# Side-chain swaps in a nanobody against a MaoC family dehydratase

Target, a MaoC family dehydratase from an unclassified Saccharopolyspora (possibly a single domain of the protein): MTEAGEQLPEHRIGPVSAEKMKTMSALMRDANPIHFDESAVRALGLGERVINQGPLNQAYVLDMLSRWAGGADRVRGVRLRYLGTVFAGDHLCARGTVREVADEEGRRVAICDVQLDVLGGRTVLSGTATVLLEENR

Starting nanobody (VHH): QVQLVESGGGLVQAGGSLRLSCGASGTDYAPALMGWYRQASGKQRELVASIAERGYTRYADSVKGRFTISRDNAKNTVYLQMNSLKPEDTAVYYCKALRLEWTPLYDYWGQGTQVTVSS

Folding the sequences together gives this model.
Amino acid sequence: MTEAGEQLPEHRIGPVSAEKMKTMSALMRDANPIHFDESAVRALGLGERVINQGPLNQAYVLDMLSRWAGGADRVRGVRLRYLGTVFAGDHLCARGTVREVADEEGRRVAICDVQLDVLGGRTVLSGTATVLLEENR
Amino acid sequence: QVQLVESGGGLVQAGGSLRLSCGASGTDYAPALMGWYRQASGKQRELVASIAERGYTRYADSVKGRFTISRDNAKNTVYLQMNSLKPEDTAVYYCKALRLEWTPLYDYWGQGTQVTVSS
């Protein structure tokens, strides 16, 4: 049975793909050049490599939650704060811990603390998620 | 909101040293970029040095080898060590921080601290 303090299976990502960033910019119609133009990143003084979009960073956490929950439809919500930058070439790890388990109308709901870390670096996303647990979990 | 508080300015003789500090509050984690700009009387504000969250630095050519920028991400504080000061370094020095959110980018500026280098 799922209990407070349980750690979610880690989800490792990387290296973060500059090519996927270009595709995402086109799909989102996001023309911000930091996602595809290294000279723009250098001109701002941010670094040498392009910077990943926030929605891609959020998706890594959602993937971890969906795999753990047994389906994306069981992830009821997330609330994430952007805390740092993800660059092309970074290796990431999404992590989570069950904070509490509540009973809602006979269904078990986990409240999880979640984060996205750059390996060898810092946490770049942090927040909470609400997950509807399968029966017998 | 991010607030920037500068300190360490003052009057110093040529050849001397000063260390500027700038602390950022209103944020749990380090800004994506912190740095120093300066504005001498009658001139445009210019970059002196900047340092990104991951340590990438930039320096104006006029200060390379004399100034060193560093940051303490745990304290959200940026430092500028200014050695071998020249009268030409006299200016108001402004701290800048850039928060990188999804979109857009937001700049924050300090109130400025005066550095005066006498002959």
């Amino acid at each position: 049975m799922t209990e407070a303090g349980e750690q979610l299976p880690e989800h490792r990502i990387g290296p973060v793909s500059a090519e996927k960033m270009k595709t995402m910019s086109a799909l989102m119609r996001d023309a911000n050049p930091i996602h595809f133009d290294e000279s723009a990143v250098r001109a701002l003084g941010l670094g040498e490599r392009v910077i990943n979009q926030g929605p891609l960073n959020q998706a890594y956490v959602l993937d971890m939650l969906s795999r753990w929950a047994g389906g994306a439809d069981r992830v009821r919500g997330v609330r994430l704060r952007y805390l740092g930058t993800v660059f092309a070439g970074d290796h990431l790890c999404a992590r989570g811990t069950v904070r509490e388990v509540a009973d809602e109308e006979g269904r078990r709901v986990a409240i999880c603390d979640v984060q996205l870390d750059v390996l060898g670096g810092r946490t770049v996303l942090s927040g909470t998620a609400t997950v509807l647990l399968e029966e017998n979990r | 909101q991010v607030q920037l508080v500068e300190s360490g300015g003052g009057l110093v003789q040529a050849g001397g040293s000063l260390r500027l500090s700038c602390g950022a509050s209103g944020t749990d984690y380090a800004p994506a970029l912190m740095g120093w700009y300066r504005q001498a009387s009658g001139k445009q504000r210019e970059l002196v040095a900047s340092i990104a969250e991951r340590g990438y630095t930039r320096y104006a050519d006029s200060v390379k080898g004399r100034f060193t920028i560093s940051r303490d991400n745990a304290k959200n504080t940026v430092y500028l060590q200014m050695n071998s000061l020249k009268p030409e370094d006299t200016a108001v020095y402004y701290c800048k921080a850039l928060r990188l959110e999804w979109t857009p980018l937001y700049d924050y500026w300090g109130q400025g601290t005066q550095v005066t280098v006498s002959s």

The target site included the stretch from Arg42 to Glu48, a helical patch at Gly54, Pro55 and Gln58, and a strand and loop running from Arg81 to Asp90. Numbering is sequential along each chain, not by an antibody scheme. All structures, and all judgments of whether a swap helped binding, came from computation rather than measurement.

## Trial 1: D28N

Binder Asp28, in CDR1, formed a salt bridge with the target's Arg81. Predicted affinity was essentially unchanged with asparagine, and the starting design remained the running best. Asn28 still lay against Arg81, suggesting that the charge pairing contributed little.

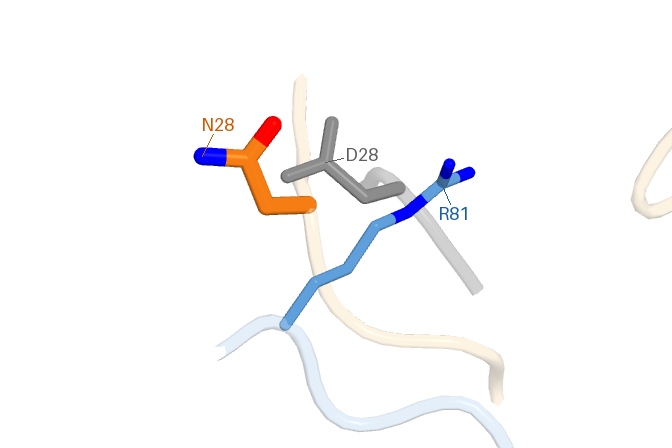
D28N beside target Arg81, with the old binder overlaid on the new pose, the old side chain gray, the new one orange and target residues blue. In every panel, a dashed line is a polar contact in that particular model; the text goes by what most predictions agree on, which may be fewer bonds.

## Trial 2: A52G

In CDR2, Ala52 rested against the target's Leu46. Glycine was predicted to improve binding and entered the running best. Gly52 only grazed target Gly45 and Leu46, while binder Glu53 gained contact with target Thr85, and binder Tyr56 with target Arg42. Removing the methyl group may have let the loop settle more favorably.

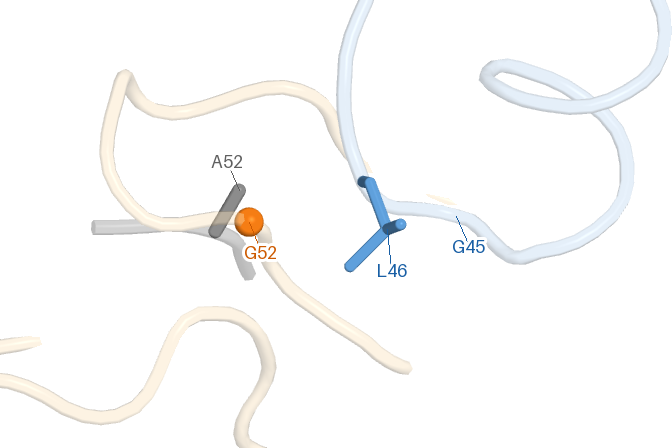
A52G with target Gly45 and Leu46.

## Trial 3: Y29L, R54S, L100I

Binder Tyr29 touched target Leu83, and CDR3's Leu100 touched target Ile34. Binder Arg54 lay against the target's Phe87, hydrogen-bonded to its Thr85 backbone and formed a salt bridge with its Asp90. Predicted affinity was far lower, and the swaps were dropped. No reliable pose emerged, though serine would be too short and uncharged to replace arginine.

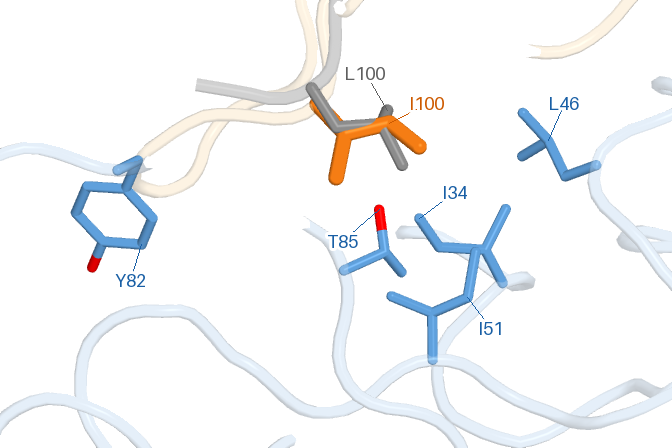
L100I with target Ile34, Leu46, Ile51, Tyr82 and Thr85.

## Trial 4: L33I, E53Y, R58S

Binder Leu33 and Arg58 both contacted target Gly45, and Arg58 hydrogen-bonded to the target's Ala43 backbone. Binder Glu53 hydrogen-bonded to target Thr85. The swaps were predicted to impair binding severely and were discarded. The variant could not be placed with confidence, so lost hydrogen bonds were only a possible cause.

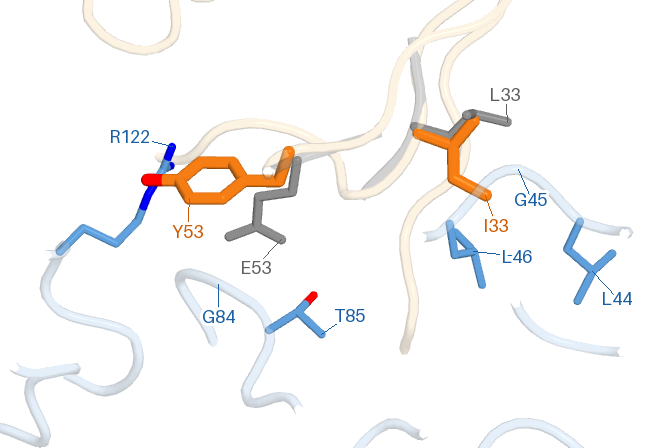
E53Y and L33I overlaid on the earlier pose, near target Gly45, Leu46, Thr85 and Arg122.

## Trial 5: A32I

Binder Ala32 made only glancing contact with target Leu46 and Thr85. Isoleucine gave lower predicted affinity and was not kept. It pressed against both residues, and CDR1 gained backbone hydrogen bonds to target Tyr82, but binder Tyr29, Leu33 and Glu53 each lost a contact. The added bulk probably displaced its neighbors.

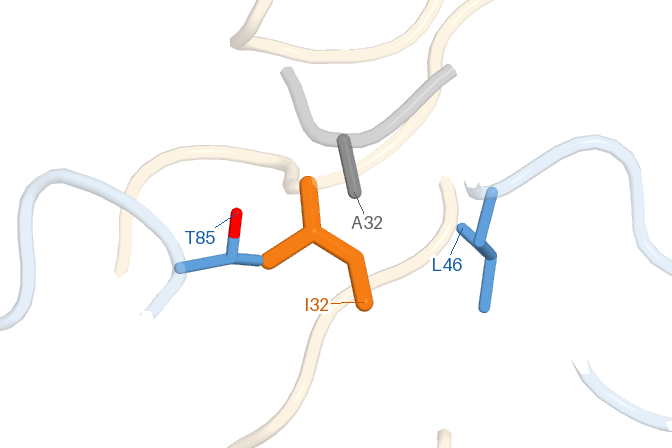
A32I with target Leu46 and Thr85.

## Trial 6: R54E, Y56S, R58K

Binder Arg54 paired with target Asp90, Tyr56 covered target Arg42, Gly45, Gly47 and Glu48, and Arg58 bonded to the target's Ala43 backbone. Predicted affinity was much lower, leaving the running best unchanged. The pose was uncertain, but glutamate near Asp90 would be repelled, and serine would lack the tyrosine's broad surface.

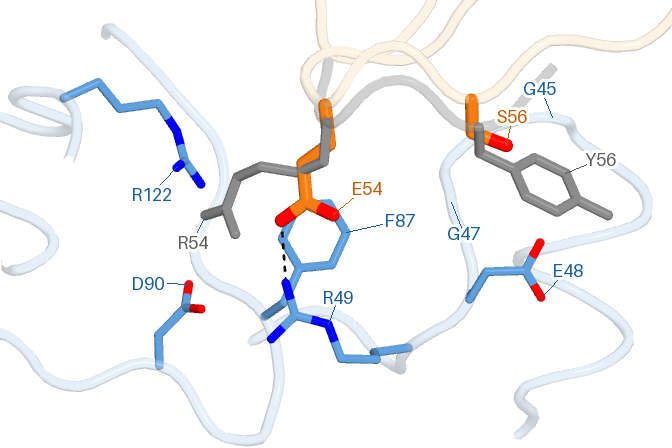
R54E and Y56S near target Gly45, Gly47, Glu48, Phe87 and Asp90.

## Trial 7: D28L, L33D, L98V

Binder Asp28 paired with target Arg81, Leu33 met target Gly45, and Leu98 brushed target Leu46. This combination was predicted to impair binding greatly and was set aside. It yielded no dependable pose. Burying aspartate near the nonpolar Leu46 could have been costly, although that swap was not isolated.

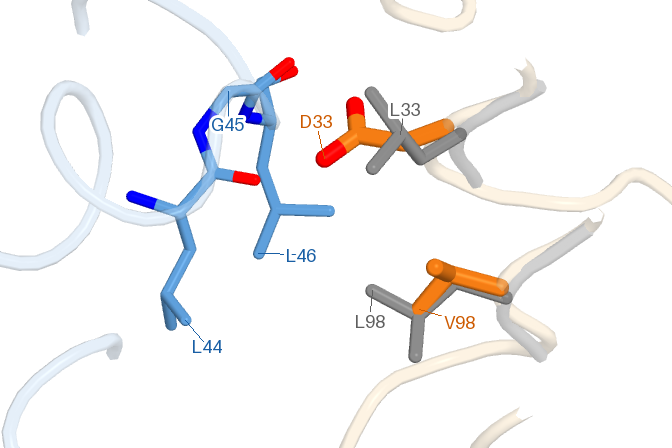
L33D and L98V overlaid on the earlier pose, with target Leu44, Gly45 and Leu46.

## Trial 8: A30V, L33G, P104Q

Binder Ala30 skimmed target Leu83 and Arg122, Leu33 lay against target Gly45, and Pro104 had no steady partner. Predicted affinity was higher, and all three swaps joined the running best.

Val30 contacted target Arg122 and made a backbone hydrogen bond with target Leu83. Gly33 only grazed target Leu46, and Gln104 lightly touched target Asp30 and Asn32. Backbone hydrogen bonds also appeared from binder Gly52 to target Gly45 and from binder Trp102 to target Gly54. The loops seemingly seated more closely, though no single swap could be credited.

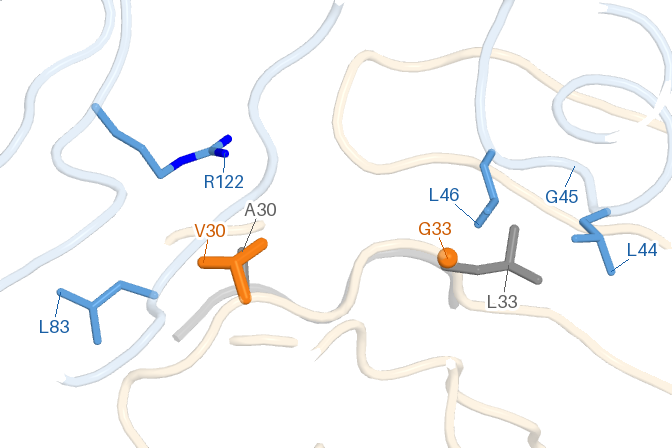
A30V and L33G near target Gly45, Leu46, Leu83 and Arg122.

## Trial 9: Y29I, S50E, G52I

Binder Tyr29 touched target Leu83, Ser50 grazed target Gly45, and Gly52 shared a backbone hydrogen bond with that same glycine. The swaps were predicted to impair binding sharply and were not retained. No trustworthy pose was found. Larger side chains at binder positions 50 and 52 may have blocked the close backbone approach.

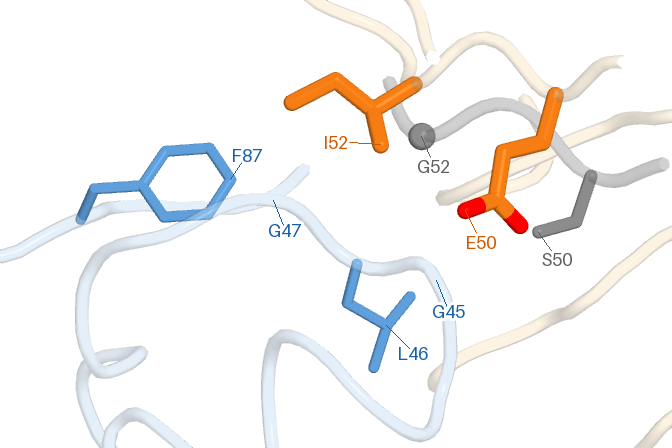
G52I and S50E with target Gly45, Leu46, Gly47 and Phe87.

## Trial 10: Y56D, R58D, T103H

Binder Tyr56 and Arg58 lay along the target's Arg42 to Glu48 stretch. Binder Thr103 nestled among target Met28, Gln53 and Pro55, hydrogen-bonding to target Asp30 and, through backbone, to Asn32 and His35. Predicted affinity was lower, so the running best stood.

Asp56 sat near the like-charged target Glu48, and Asp58 had no lasting contact. His103 kept the Asp30 and Asn32 bonds but lost Met28, Gln53 and His35. Repulsion and poorer fit may both have contributed.

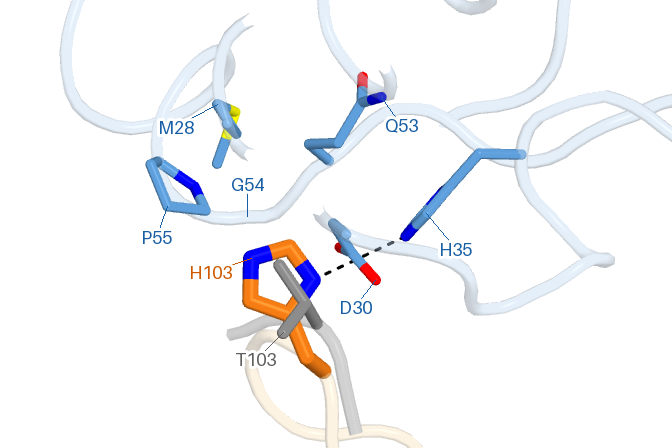
T103H with target Met28, Asp30, His35, Gln53 and Pro55.

## Trial 11: S50D, R54K, Y56I

Binder Ser50 lay just within reach of target Gly45, Arg54 engaged target Thr85, Phe87 and Asp90, and Tyr56 spanned target Arg42 to Glu48. Much lower predicted affinity ruled the variant out. Lys54 kept the salt bridge but lost the Thr85 hydrogen bond, Ile56 no longer reached Arg42 or Gly45, and Asp50 made only faint contact. Preserving the positive charge was apparently not enough in this combination.

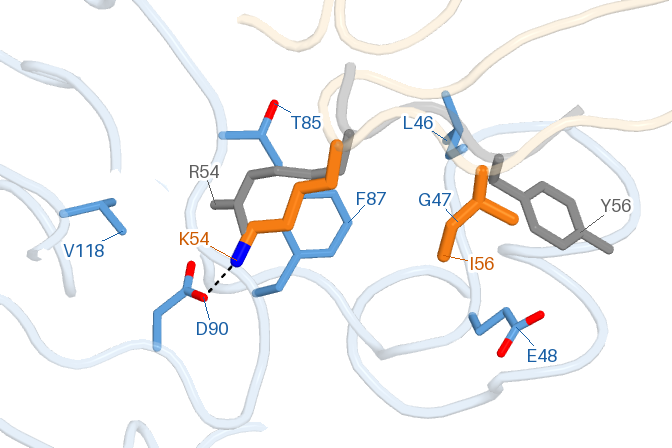
R54K and Y56I near target Gly47, Glu48, Thr85, Phe87 and Asp90.

## Trial 12: R54D, T103S, L105A

Binder Arg54 paired with target Asp90, Thr103 sat between target Met28 and Pro55, and Leu105 touched target Ile34 and Leu46. Together the swaps were predicted to impair binding heavily, and none was kept. Asp54 retained only the contact with target Phe87, while Ser103 and Ala105 had no steady partners. CDR2 and CDR3 probably both lost their hold.

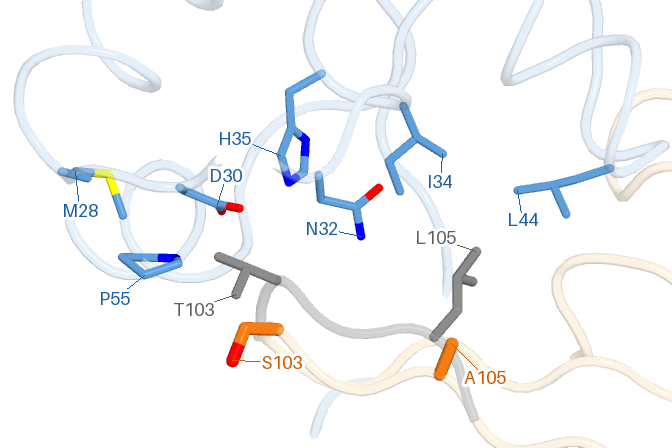
T103S and L105A near target Met28, Asp30, Asn32, Ile34 and Pro55.

## Trial 13: R54N, R58V, W102L

Binder Arg54 and Arg58 hydrogen-bonded to the target backbone at Thr85 and Ala43, respectively, and Trp102 covered target Gly54, Pro55 and Gln58. Predicted affinity was far lower, and the variant was dropped. Asn54 and Val58 scarcely reached the target, and Leu102 kept only its backbone hydrogen bond. The shorter side chains likely left gaps, and binder Thr103 also lost hydrogen bonds.

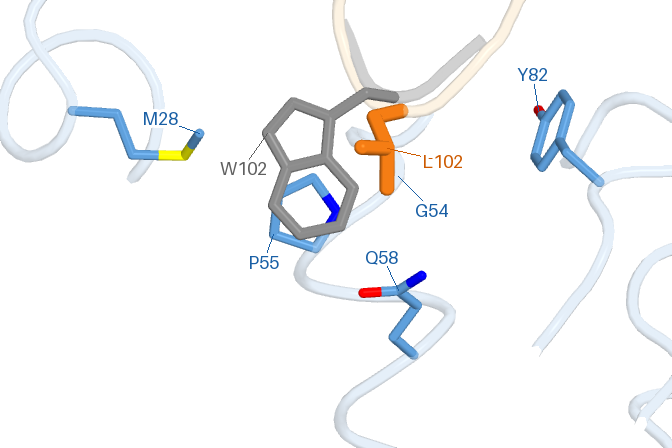
W102L with target Met28, Gly54, Pro55, Gln58 and Tyr82.

## Trial 14: A32R, G52K, Y56F

Binder Ala32 grazed target Leu46 and Thr85, Gly52 bonded to the target's Gly45 backbone, and Tyr56 lay over target Arg42 to Glu48. The set was predicted to impair binding markedly and was discarded without a credible pose. Long, charged side chains at binder positions 32 and 52 may have lacked room.

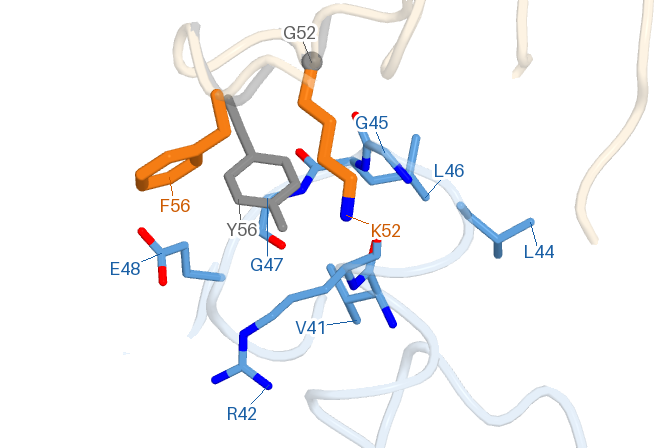
Y56F and G52K overlaid on the earlier pose, near target Arg42, Gly45, Leu46 and Glu48.

## Trial 15: R54S

This trial changed only binder Arg54, the partner of target Thr85, Phe87 and Asp90. Predicted affinity was lower, and arginine stayed. Ser54 lost the hydrogen bond and salt bridge and merely brushed Phe87. Arginine's reach and guanidinium group therefore seemed to matter, consistent with every other replacement tried here.

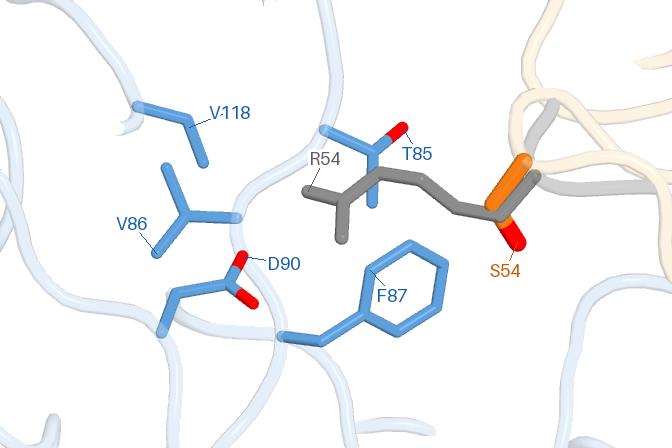
R54S with target Thr85, Val86, Phe87, Asp90 and Val118.

## Trial 16: E53D, R58A, T103P

Binder Glu53 hydrogen-bonded to target Thr85 and paired with target Arg122. Binder Arg58 bonded to the target's Ala43 backbone, and Thr103 to its Asp30, Asn32 and His35. These swaps were predicted to impair binding and were not carried forward.

Asp53 kept the Thr85 bonds but lost the salt bridge, and Ala58 had no steady contact. Pro103, which has neither a hydroxyl nor a backbone NH, lost threonine's hydrogen bonds. CDR1 also lost contact with target Leu83, so the cost was probably shared.

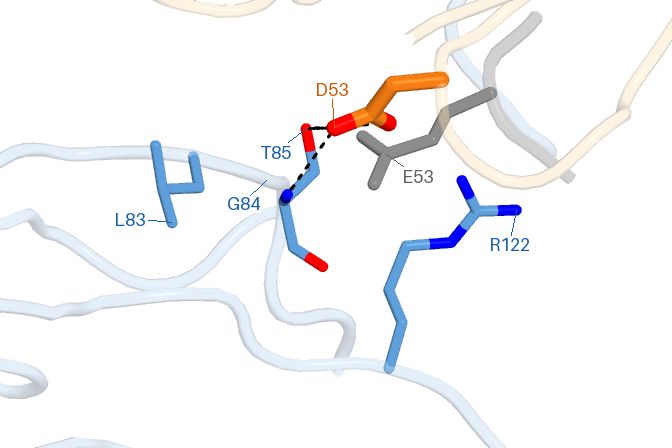
E53D with target Leu83, Gly84, Thr85 and Arg122.

## Trial 17: Y29W, V30I, L98M

Binder Tyr29 lay on target Leu83, Val30 engaged target Leu83 and Arg122, and Leu98 touched target Leu46. Predicted affinity was higher, making this variant the running best. The new residues kept the same partners, while binder Arg99 gained a hydrogen bond to the target's Tyr82 backbone and binder Gln104 gained one to target Asp30. A broader ring and a flexible methionine may have fitted the nonpolar surfaces better.

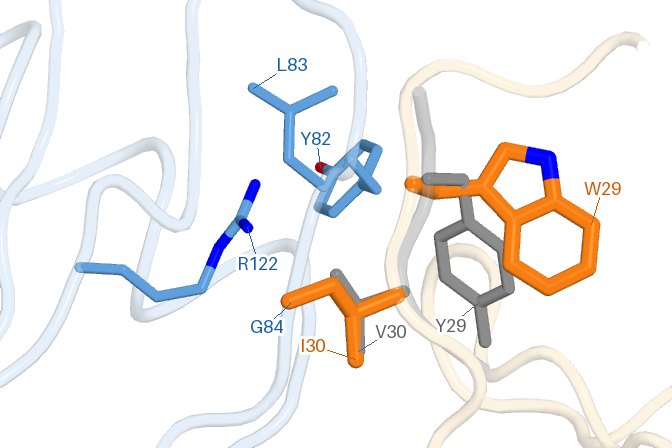
V30I and Y29W with target Tyr82, Leu83, Gly84 and Arg122.

## Trial 18: I30V

Binder Ile30 touched target Arg122 and shared a backbone hydrogen bond with target Leu83. Reverting to valine left predicted affinity about level, and the running best kept isoleucine. Val30 preserved both contacts, although binder Gln104 lost its bond to target Asp30. The previous gain thus probably came from Y29W, L98M or both.

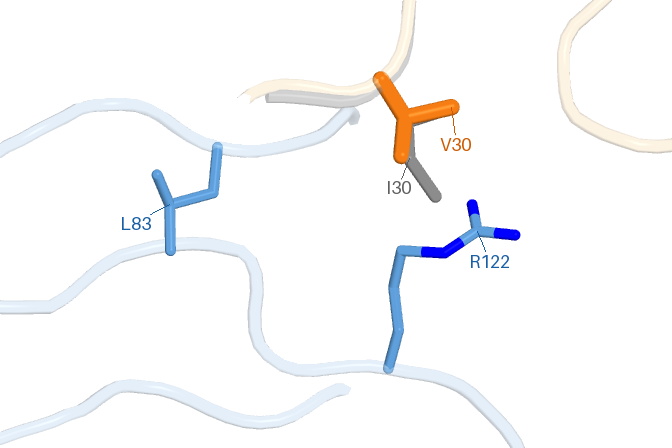
I30V with target Leu83 and Arg122.

## Final design and the target's preferences

The best design overall came from trial 17 and carried Y29W, A30I, L33G, A52G, L98M and P104Q. Its interface was modelled with confidence, and its predicted affinity was far higher than that of the starting nanobody.

Final sequence: QVQLVESGGGLVQAGGSLRLSCGASGTDWIPAGMGWYRQASGKQRELVASIGERGYTRYADSVKGRFTISRDNAKNTVYLQMNSLKPEDTAVYYCKAMRLEWTQLYDYWGQGTQVTVSS

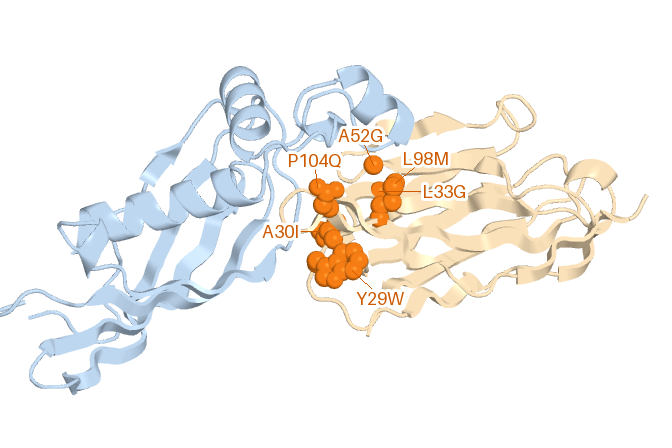
The final complex, with the target pale blue, the binder pale orange and side chains that differ from the start shown as orange spheres.

Single swaps gave the clearest guidance. The predictions favored arginine at binder position 54, reaching target Thr85, Phe87 and Asp90, and glycine at 52, close to target Gly45. They preferred alanine to isoleucine at 32, accepted valine or isoleucine at 30, and did not require a charge at 28.

Combined swaps gave less certain support to an aromatic residue at binder position 29 against target Leu83, glycine at 33, and a nonpolar side chain at 98 against target Leu46. The favored designs also kept binder Glu53 on target Thr85, and Tyr56 and Arg58 along the target's Arg42 to Glu48 stretch. In CDR3 they kept Trp102 and Thr103 around target Pro55, and Leu105 against target Ile34 and Leu46.

The predictions argued against bulk at binder positions 32 and 52, acidic residues facing target Glu48 or Asp90, and shortening the side chains that carried the CDR2 and CDR3 contacts.